# Side-chain substitutions at the interface of a minibinder with TerB

## The starting design

The starting design is a helical minibinder of 90 residues directed against the tellurite resistance protein TerB from Cyanophyceae. All structures and all effects of sequence changes described here are computed rather than measured.

Target sequence: MAKPAASNKQLLKILIGAAWLDGQIQPEERNHLNTIAQQQGLADDPEIAPLLSEQRVVSAGECHRWLEDYLGAQPSSEDRDQLLESLSALIYCDNNVDISEAQLLSRIQSMELPGQSPIDKALRAVQRLYRSVVSD

Starting binder sequence: NPEEEEEREARDEVALIRFFAAALVIRFFEFVAAAIEAGAADAEKIRRRRRKVRRALRRYLRRLRELAKKYDSEEIREAERELEELLKLV

Co-folded model of the target and the binder:
Amino acid sequence: MAKPAASNKQLLKILIGAAWLDGQIQPEERNHLNTIAQQQGLADDPEIAPLLSEQRVVSAGECHRWLEDYLGAQPSSEDRDQLLESLSALIYCDNNVDISEAQLLSRIQSMELPGQSPIDKALRAVQRLYRSVVSD
Amino acid sequence: NPEEEEEREARDEVALIRFFAAALVIRFFEFVAAAIEAGAADAEKIRRRRRKVRRALRRYLRRLRELAKKYDSEEIREAERELEELLKLV
């Protein structure tokens, strides 16, 4: 189901707040956020534009409220996944035509792992494989 | 009450840091697993993402340590320990 435009604006505000979390926005994060704003038609939005131009600093309290508003009392898996995917793209800044992270989540969640969260078990298994790859 | 408001802001910041740190680490390992499963594991791409998630975690940990100097809070110290553990995982 297509996400409404208001949801896209809420998500962008959270991403800007995340980029501000340690007191400054990194150059590659700023470029990424500007690209998102232009793609979503929000670059000239009266709330978004001052945040992108750093005329206005995002406080932790504001970002926390925006996050609560976006997720709501019972967050949907779609909203949570979209937030995680967007946050990942912001930080890694190399989100090209690579392997879909959503495909992996679907496969991990379909695994029947009794007594533990599927994500926790998959995380531990992947961590063991990851260490073998980067130890070279 | 200014003191209560400052402390509430600090608690909000700690909660955000914990949430974002966990999200980044989960997505990092999801990327690694997808790359291995598809047979497209590229050690350079994995190391590049590792460097970036570790940089973010170190920035978050530095901020938590600053807050821990200002506020005597078990919640902040718990968050510090969690981020230190996340850095060991990645």

The binder's first helix supplies most of the interface. Its Leu16, Phe19 and Phe20 cover a hydrophobic target surface that includes Leu21, Leu67 and Leu87, while its Phe28 and Phe29 meet target Tyr130. The second helix lies against target Tyr92 and offers basic side chains to acidic target residues, among them Asp22 and Asp98. Each mutant is built from, and compared with, the best design so far, termed the reference.

## E9D

Per the model, binding after E9D moves neither up nor down. Binder Glu9 hydrogen-bonds to the backbone of target Gly61, whereas the shorter aspartate only grazes target Ala60. The bond appears dispensable, and the starting design remains the reference.

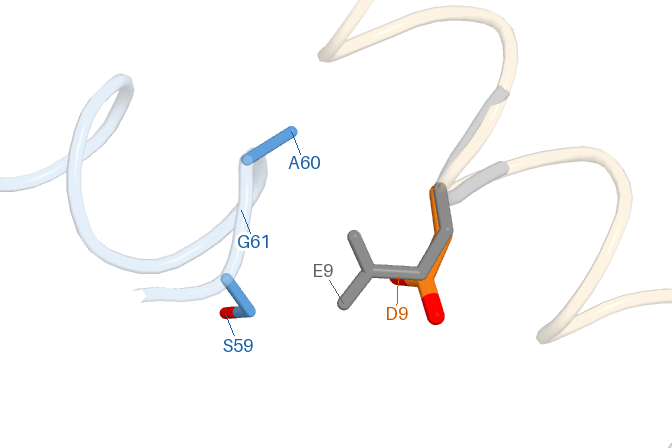
E9D beside target Ser59, Ala60 and Gly61, with the old side chain in gray, the new one in orange and target residues in blue. In every panel, a dashed line is a polar contact in that particular model; the description keeps to bonds found in a majority of the models.

## E9H and K88E

The E9H/K88E mutant is predicted to bind less tightly than the reference. Beforehand, binder Glu9 bonds to target Gly61, and Lys88, on the binder's third helix, brushes target Arg131. The mutant cannot be placed reliably on the target, so its contacts offer no explanation, and it is set aside.

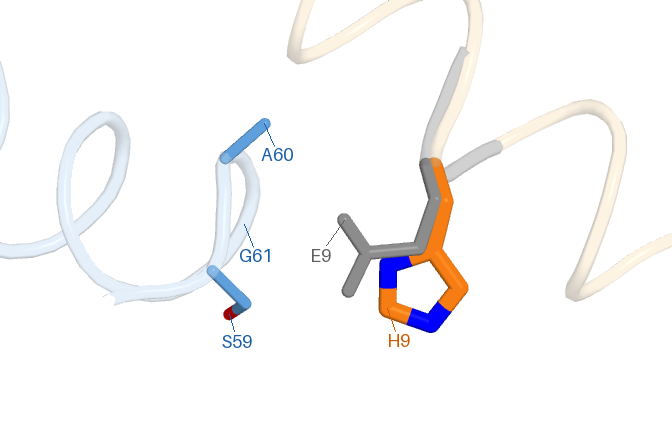
E9H laid onto the earlier design's pose, near target Ser59, Ala60 and Gly61.

## V53L

For V53L, the computed verdict is beneficial. Both valine and leucine rest against target Tyr92 from the second helix, but the longer side chain may adjust how the binder sits: binder Ile26 and Glu30 gain contacts with target Leu105 and Glu101, respectively, although binder Val32 leaves target Val126. This mutant becomes the reference.

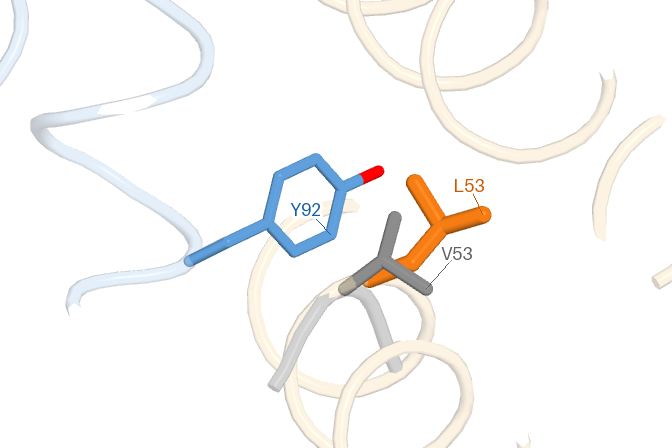
V53L beside target Tyr92.

## F28Y and E30K

Combining F28Y with E30K yields a binder expected to grip the target less firmly. Binder Phe28 lies against target Tyr130, whereas the more polar tyrosine merely skims target Tyr92. Lysine at binder position 30 exchanges target Glu101, Leu104 and Leu105 for Ile108, and the backbone of binder Leu24 loses its hydrogen bond to target Tyr92. Either substitution could be responsible, and neither is kept.

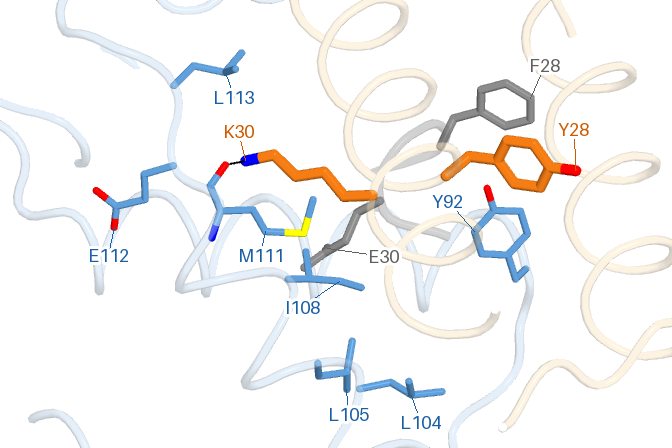
F28Y and E30K among target Tyr92, Leu104, Leu105 and Ile108.

## F20L and A23W

Here F20L and A23W together lower predicted binding. Binder Phe20 spans target Ala18, Leu21 and Leu87, but leucine retains only Leu87. The new tryptophan leans on target Leu84, which alanine scarcely reached. An underfilled hydrophobic patch is a plausible cause, although the bulk of tryptophan may also contribute. The reference is unchanged.

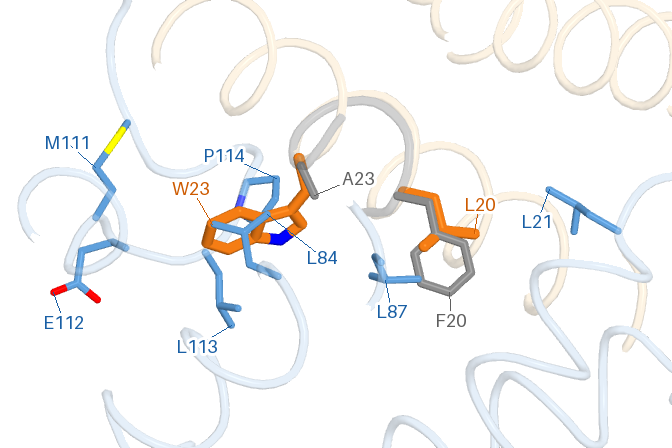
F20L and A23W with target Leu21, Leu84, Leu87 and Met111.

## E9H

Modelled binding after E9H alone stays about level with the reference. Histidine gives up the hydrogen bond to target Gly61, remaining only loosely near it, and is not retained. This tolerance suggests that the earlier E9H/K88E loss arose from K88E or from the pairing, although the reference has since changed.

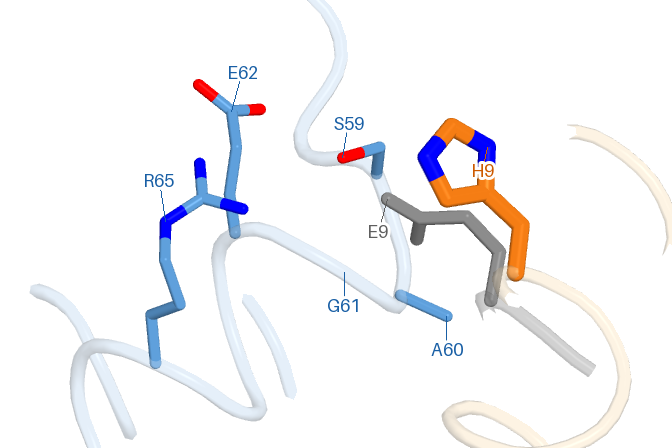
E9H near target Ala60, Gly61, Glu62 and Arg65.

## R27Q, A34N and L89V

The complex with the R27Q/A34N/L89V mutant is predicted to be about as tight as that of the reference, which stands. Binder Gln27 keeps arginine's contact with target Ser88 but cannot form its salt bridge with target Glu101. Binder position 34 stays peripheral, and position 89 moves from target Leu123 and Gln127 to Val126. New nonpolar contacts, such as binder Leu86 with target Ile119, may offset the losses.

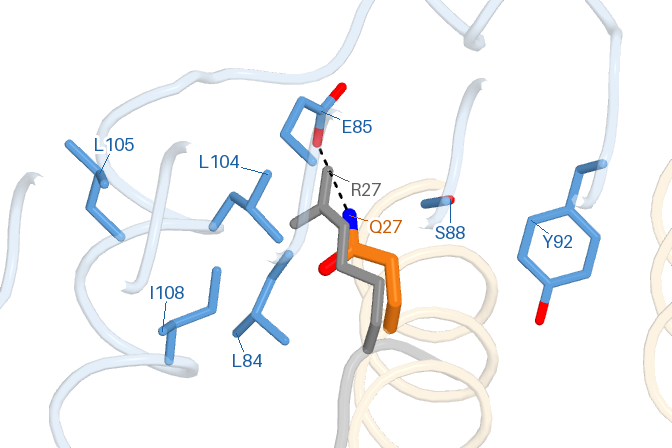
R27Q with target Leu84, Glu85, Ser88 and Tyr92.

## E13D, L24R and V32A

The prediction for E13D, L24R and V32A together is strongly detrimental. In the reference, binder Glu13 meets target Ala60, binder Val32 meets target Tyr130, and binder Leu24 nestles against target Ile91 and Tyr92. No dependable arrangement emerges for the mutant, which is discarded. Burying a charge at position 24 is a likely cause, but its effect is not isolated.

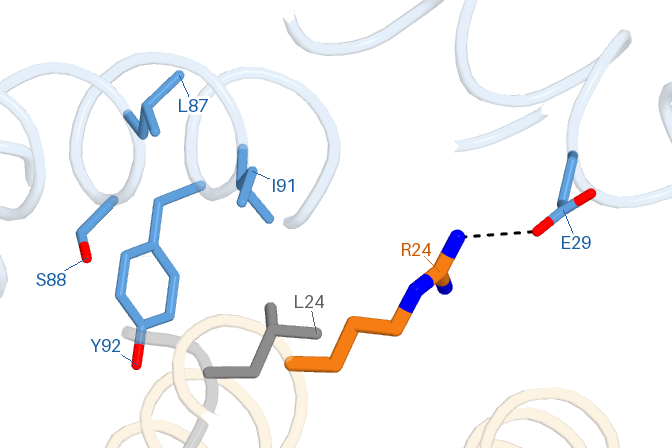
L24R with target Leu87, Ser88, Ile91 and Tyr92.

## E30Q and A41V

E30Q with A41V gives a binder modelled to hold the target about as firmly as before. Binder Gln30 still touches target Leu105, though without glutamate's hydrogen bond to that residue's backbone or its contacts with target Glu101 and Leu104. Position 41, in a binder loop, has no lasting contact in either form. Neither substitution is carried forward.

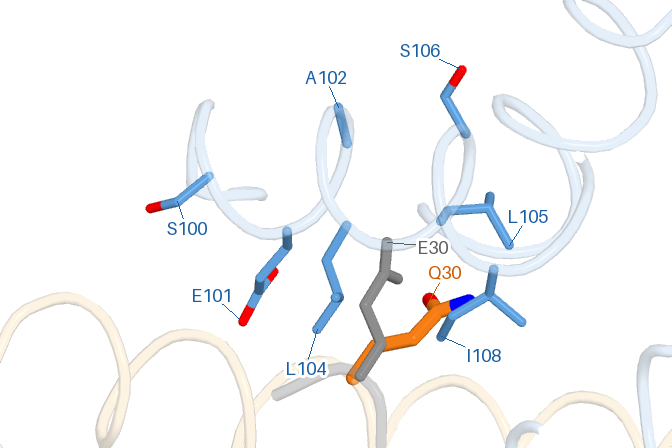
E30Q near target Glu101, Leu104 and Leu105.

## E30A and R48W

Pairing E30A with R48W reduces computed binding. Binder Ala30 keeps only target Leu105, and Trp48 finds no steady partner where arginine grazed target Asp94. Binder Leu24 and Lys52 also lose hydrogen bonds to target Tyr92, and binder Leu53 parts from it. This loosening may explain the result better than either local change. The reference stands.

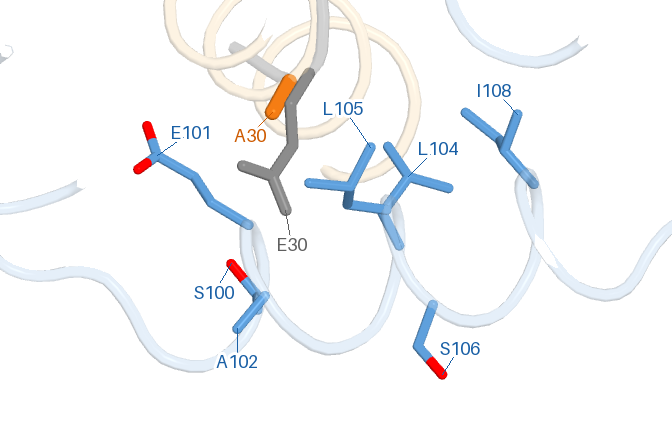
E30A near target Glu101, Leu104, Leu105 and Ile108.

## R48V

According to the model, R48V leaves binding essentially where it was. Valine drops arginine's marginal contact with target Asp94, the binder shifts, and binder Arg27 loses its salt bridge with target Glu101. Neither interaction seems essential, and the substitution is not adopted.

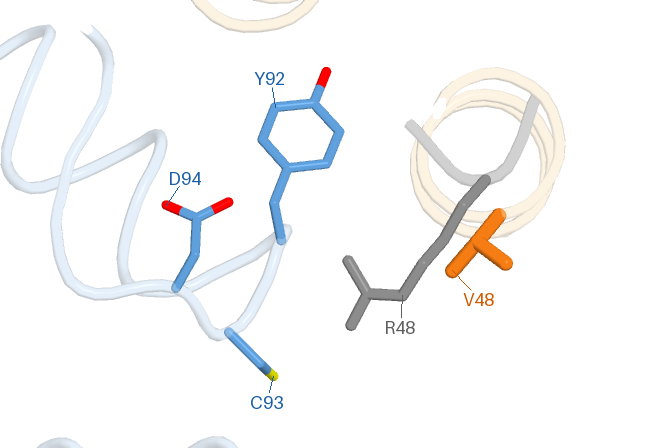
R48V beside target Tyr92, Cys93 and Asp94.

## R27Y and L53V

The R27Y/L53V mutant is expected to form a looser complex than the reference. Binder Tyr27 loses the salt bridge with target Glu101 but spreads across target Leu84, Glu85, Ser88, Tyr92 and Ile108 as the binder repositions. Binder Val53 still meets target Tyr92. Because L53V undoes an earlier gain, the loss cannot be assigned to tyrosine alone. Both are dropped.

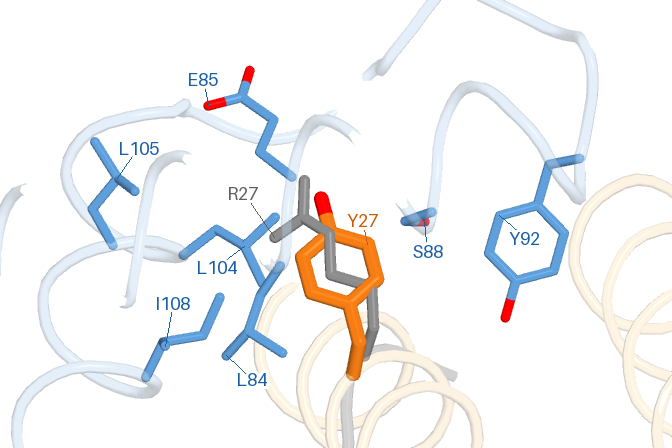
R27Y among target Leu84, Glu85, Ser88, Tyr92 and Ile108.

## I17L, R27K and R48W

Taken together, I17L, R27K and R48W are predicted to be beneficial. Binder Lys27 pairs with target Glu85 instead of Glu101 and lies along target Leu84 and Ser88. Binder Leu17 preserves the contact with target Leu21, while Trp48 brushes target Tyr92 rather than Asp94. Elsewhere, binder Phe20 gains target Ile14. The redirected salt bridge may help, but credit cannot be apportioned. All three enter the new reference.

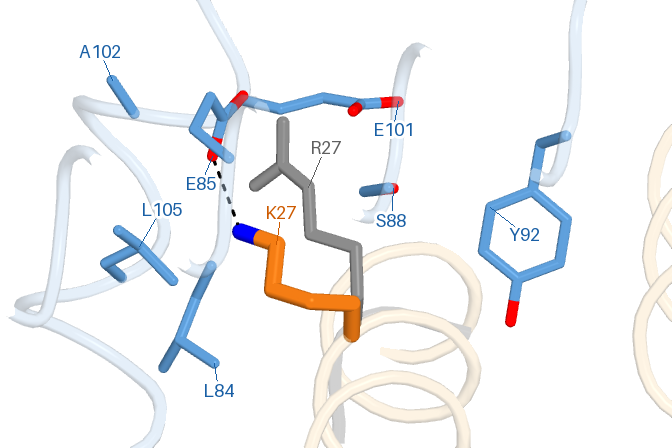
R27K with target Leu84, Glu85, Ser88 and Glu101.

## E13G, L16F and L53K

E13G, L16F and L53K yield a binder predicted to grip far less firmly. In the reference, binder Glu13 touches target Ala60, binder Leu16 fits among target Leu21, Ala60, Cys63 and His64, and binder Leu53 meets target Tyr92. The mutant has no trustworthy placement and is rejected. Glycine could weaken the helix, phenylalanine could crowd a snug site, and lysine could disrupt nonpolar packing.

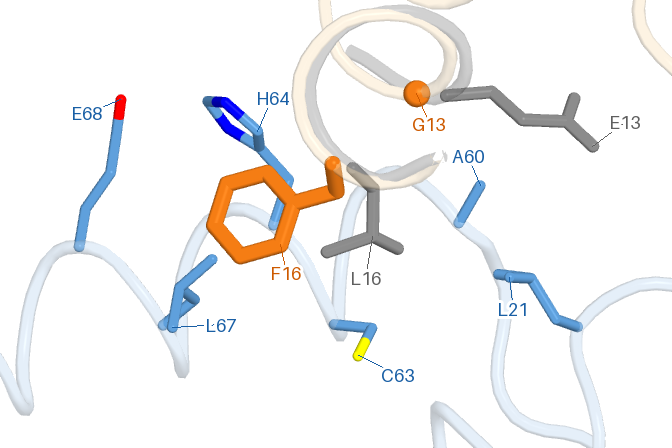
L16F and E13G laid onto the earlier design's pose, near target Leu21, Ala60, Cys63 and His64.

## K52R

Here K52R keeps predicted binding steady. Like lysine, arginine forms a salt bridge with target Glu28 and rests on target Tyr92. It adds a hydrogen bond to the backbone of target Ile91, perhaps offset by a lost salt bridge between binder Arg62 and target Asp22. The reference keeps lysine.

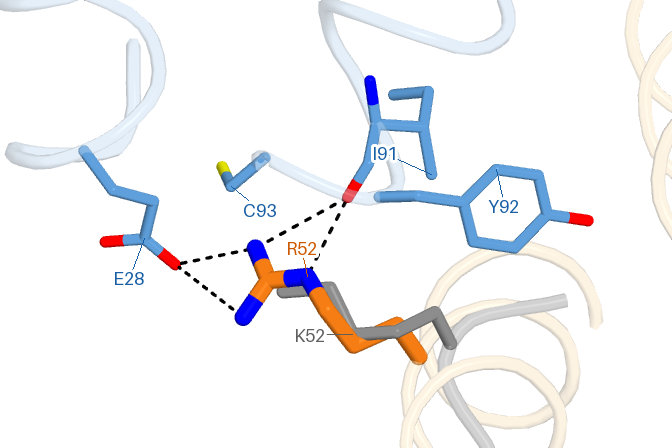
K52R with target Glu28, Ile91 and Tyr92.

## A23I and F29T

Modelled binding moves downward after A23I and F29T. Binder Ile23 engages target Leu84 and Leu87 more fully than alanine did. Threonine, however, hardly reaches target Val126, whereas binder Phe29 covered target Leu123, Val126, Gln127 and Tyr130. The binder shifts, and its Phe28 and Val32 also leave target Tyr130. Loss of an aromatic anchor is the likelier cause, and the pair is not kept.

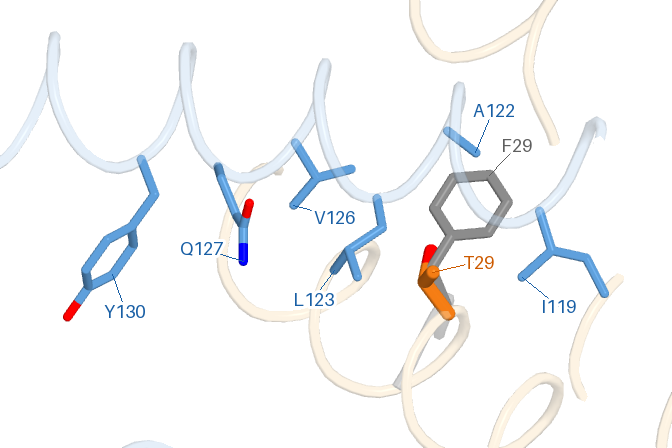
F29T facing target Leu123, Val126, Gln127 and Tyr130.

## D12Y and Y60K

The D12Y/Y60K mutant is predicted to bind more tightly than the reference. Binder Asp12 touches only target His64, while the broader tyrosine also covers target Ala60 and Gly61. On the second helix, binder Lys60 trades tyrosine's contact with target Leu21 for a salt bridge with target Asp22. Wider packing and charge pairing may each contribute, and both substitutions pass into the reference.

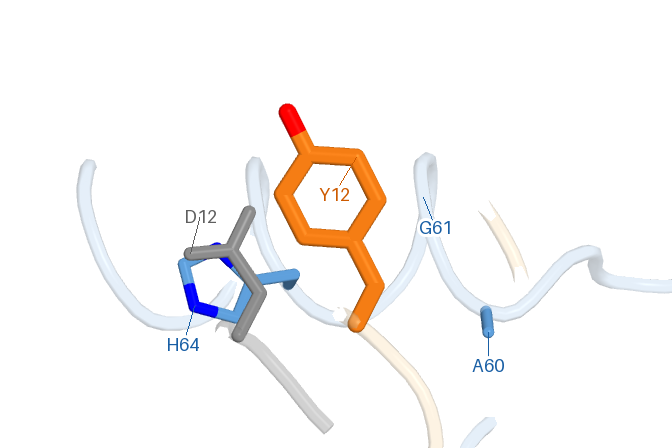
D12Y against target Ala60, Gly61 and His64.

## N1S and E30A

The computed effect of N1S with E30A is inconsequential. The binder's first residue has no stable target contact in either form. Alanine removes the close approach of binder Glu30 to the similarly charged target Glu85 and only skims target Glu101, Leu104 and Leu105. Any relief may be balanced by binder Lys27 leaving target Leu84. Neither substitution is retained.

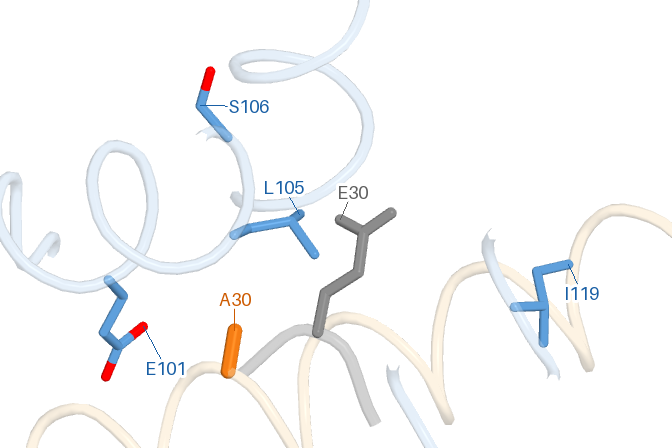
E30A near target Glu101, Leu105, Ser106 and Ile119.

## The resulting design

The best design overall carries D12Y, I17L, R27K, R48W, V53L and Y60K. It has a confidently modelled interface and is predicted to bind far better than the starting design.

Final binder sequence: NPEEEEEREARYEVALLRFFAAALVIKFFEFVAAAIEAGAADAEKIRWRRRKLRRALRRKLRRLRELAKKYDSEEIREAERELEELLKLV

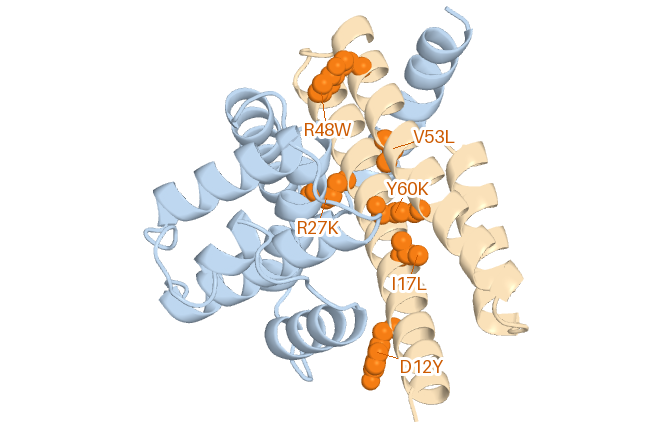
The final complex, with the target in pale blue, the binder in pale orange and side chains that differ from the start as orange spheres.

## What the target asks of a binder

The predictions favor a hydrophobic face along the first helix. Binder Leu16, Leu17, Phe19 and Phe20 cover the surface around target Leu21, Leu67 and Leu87, binder Leu24 meets target Ile91, and the rings of binder Phe28 and Phe29 engage the region of target Val126 and Tyr130. At binder position 53, beside target Ile91 and Tyr92, leucine is preferred to valine, the only gain traced to a single substitution.

Around this core, the favored design has an aromatic residue at position 12 against target His64, tryptophan at 48 against target Tyr92, and lysines at 27 and 60 opposite target Glu85 and Asp22, although these gains all come in combinations. Binder positions 9, 30 and 48 tolerate some variation, and position 52 accepts either lysine or arginine.

The predictions argue against placing a charge at binder position 24 or 53, shrinking Phe20 or Phe29, enlarging Leu16, or adding a hydroxyl to Phe28, with the caveat that each accompanies other substitutions. On balance, they favor preserving the nonpolar core and refining shape and charge at its edges.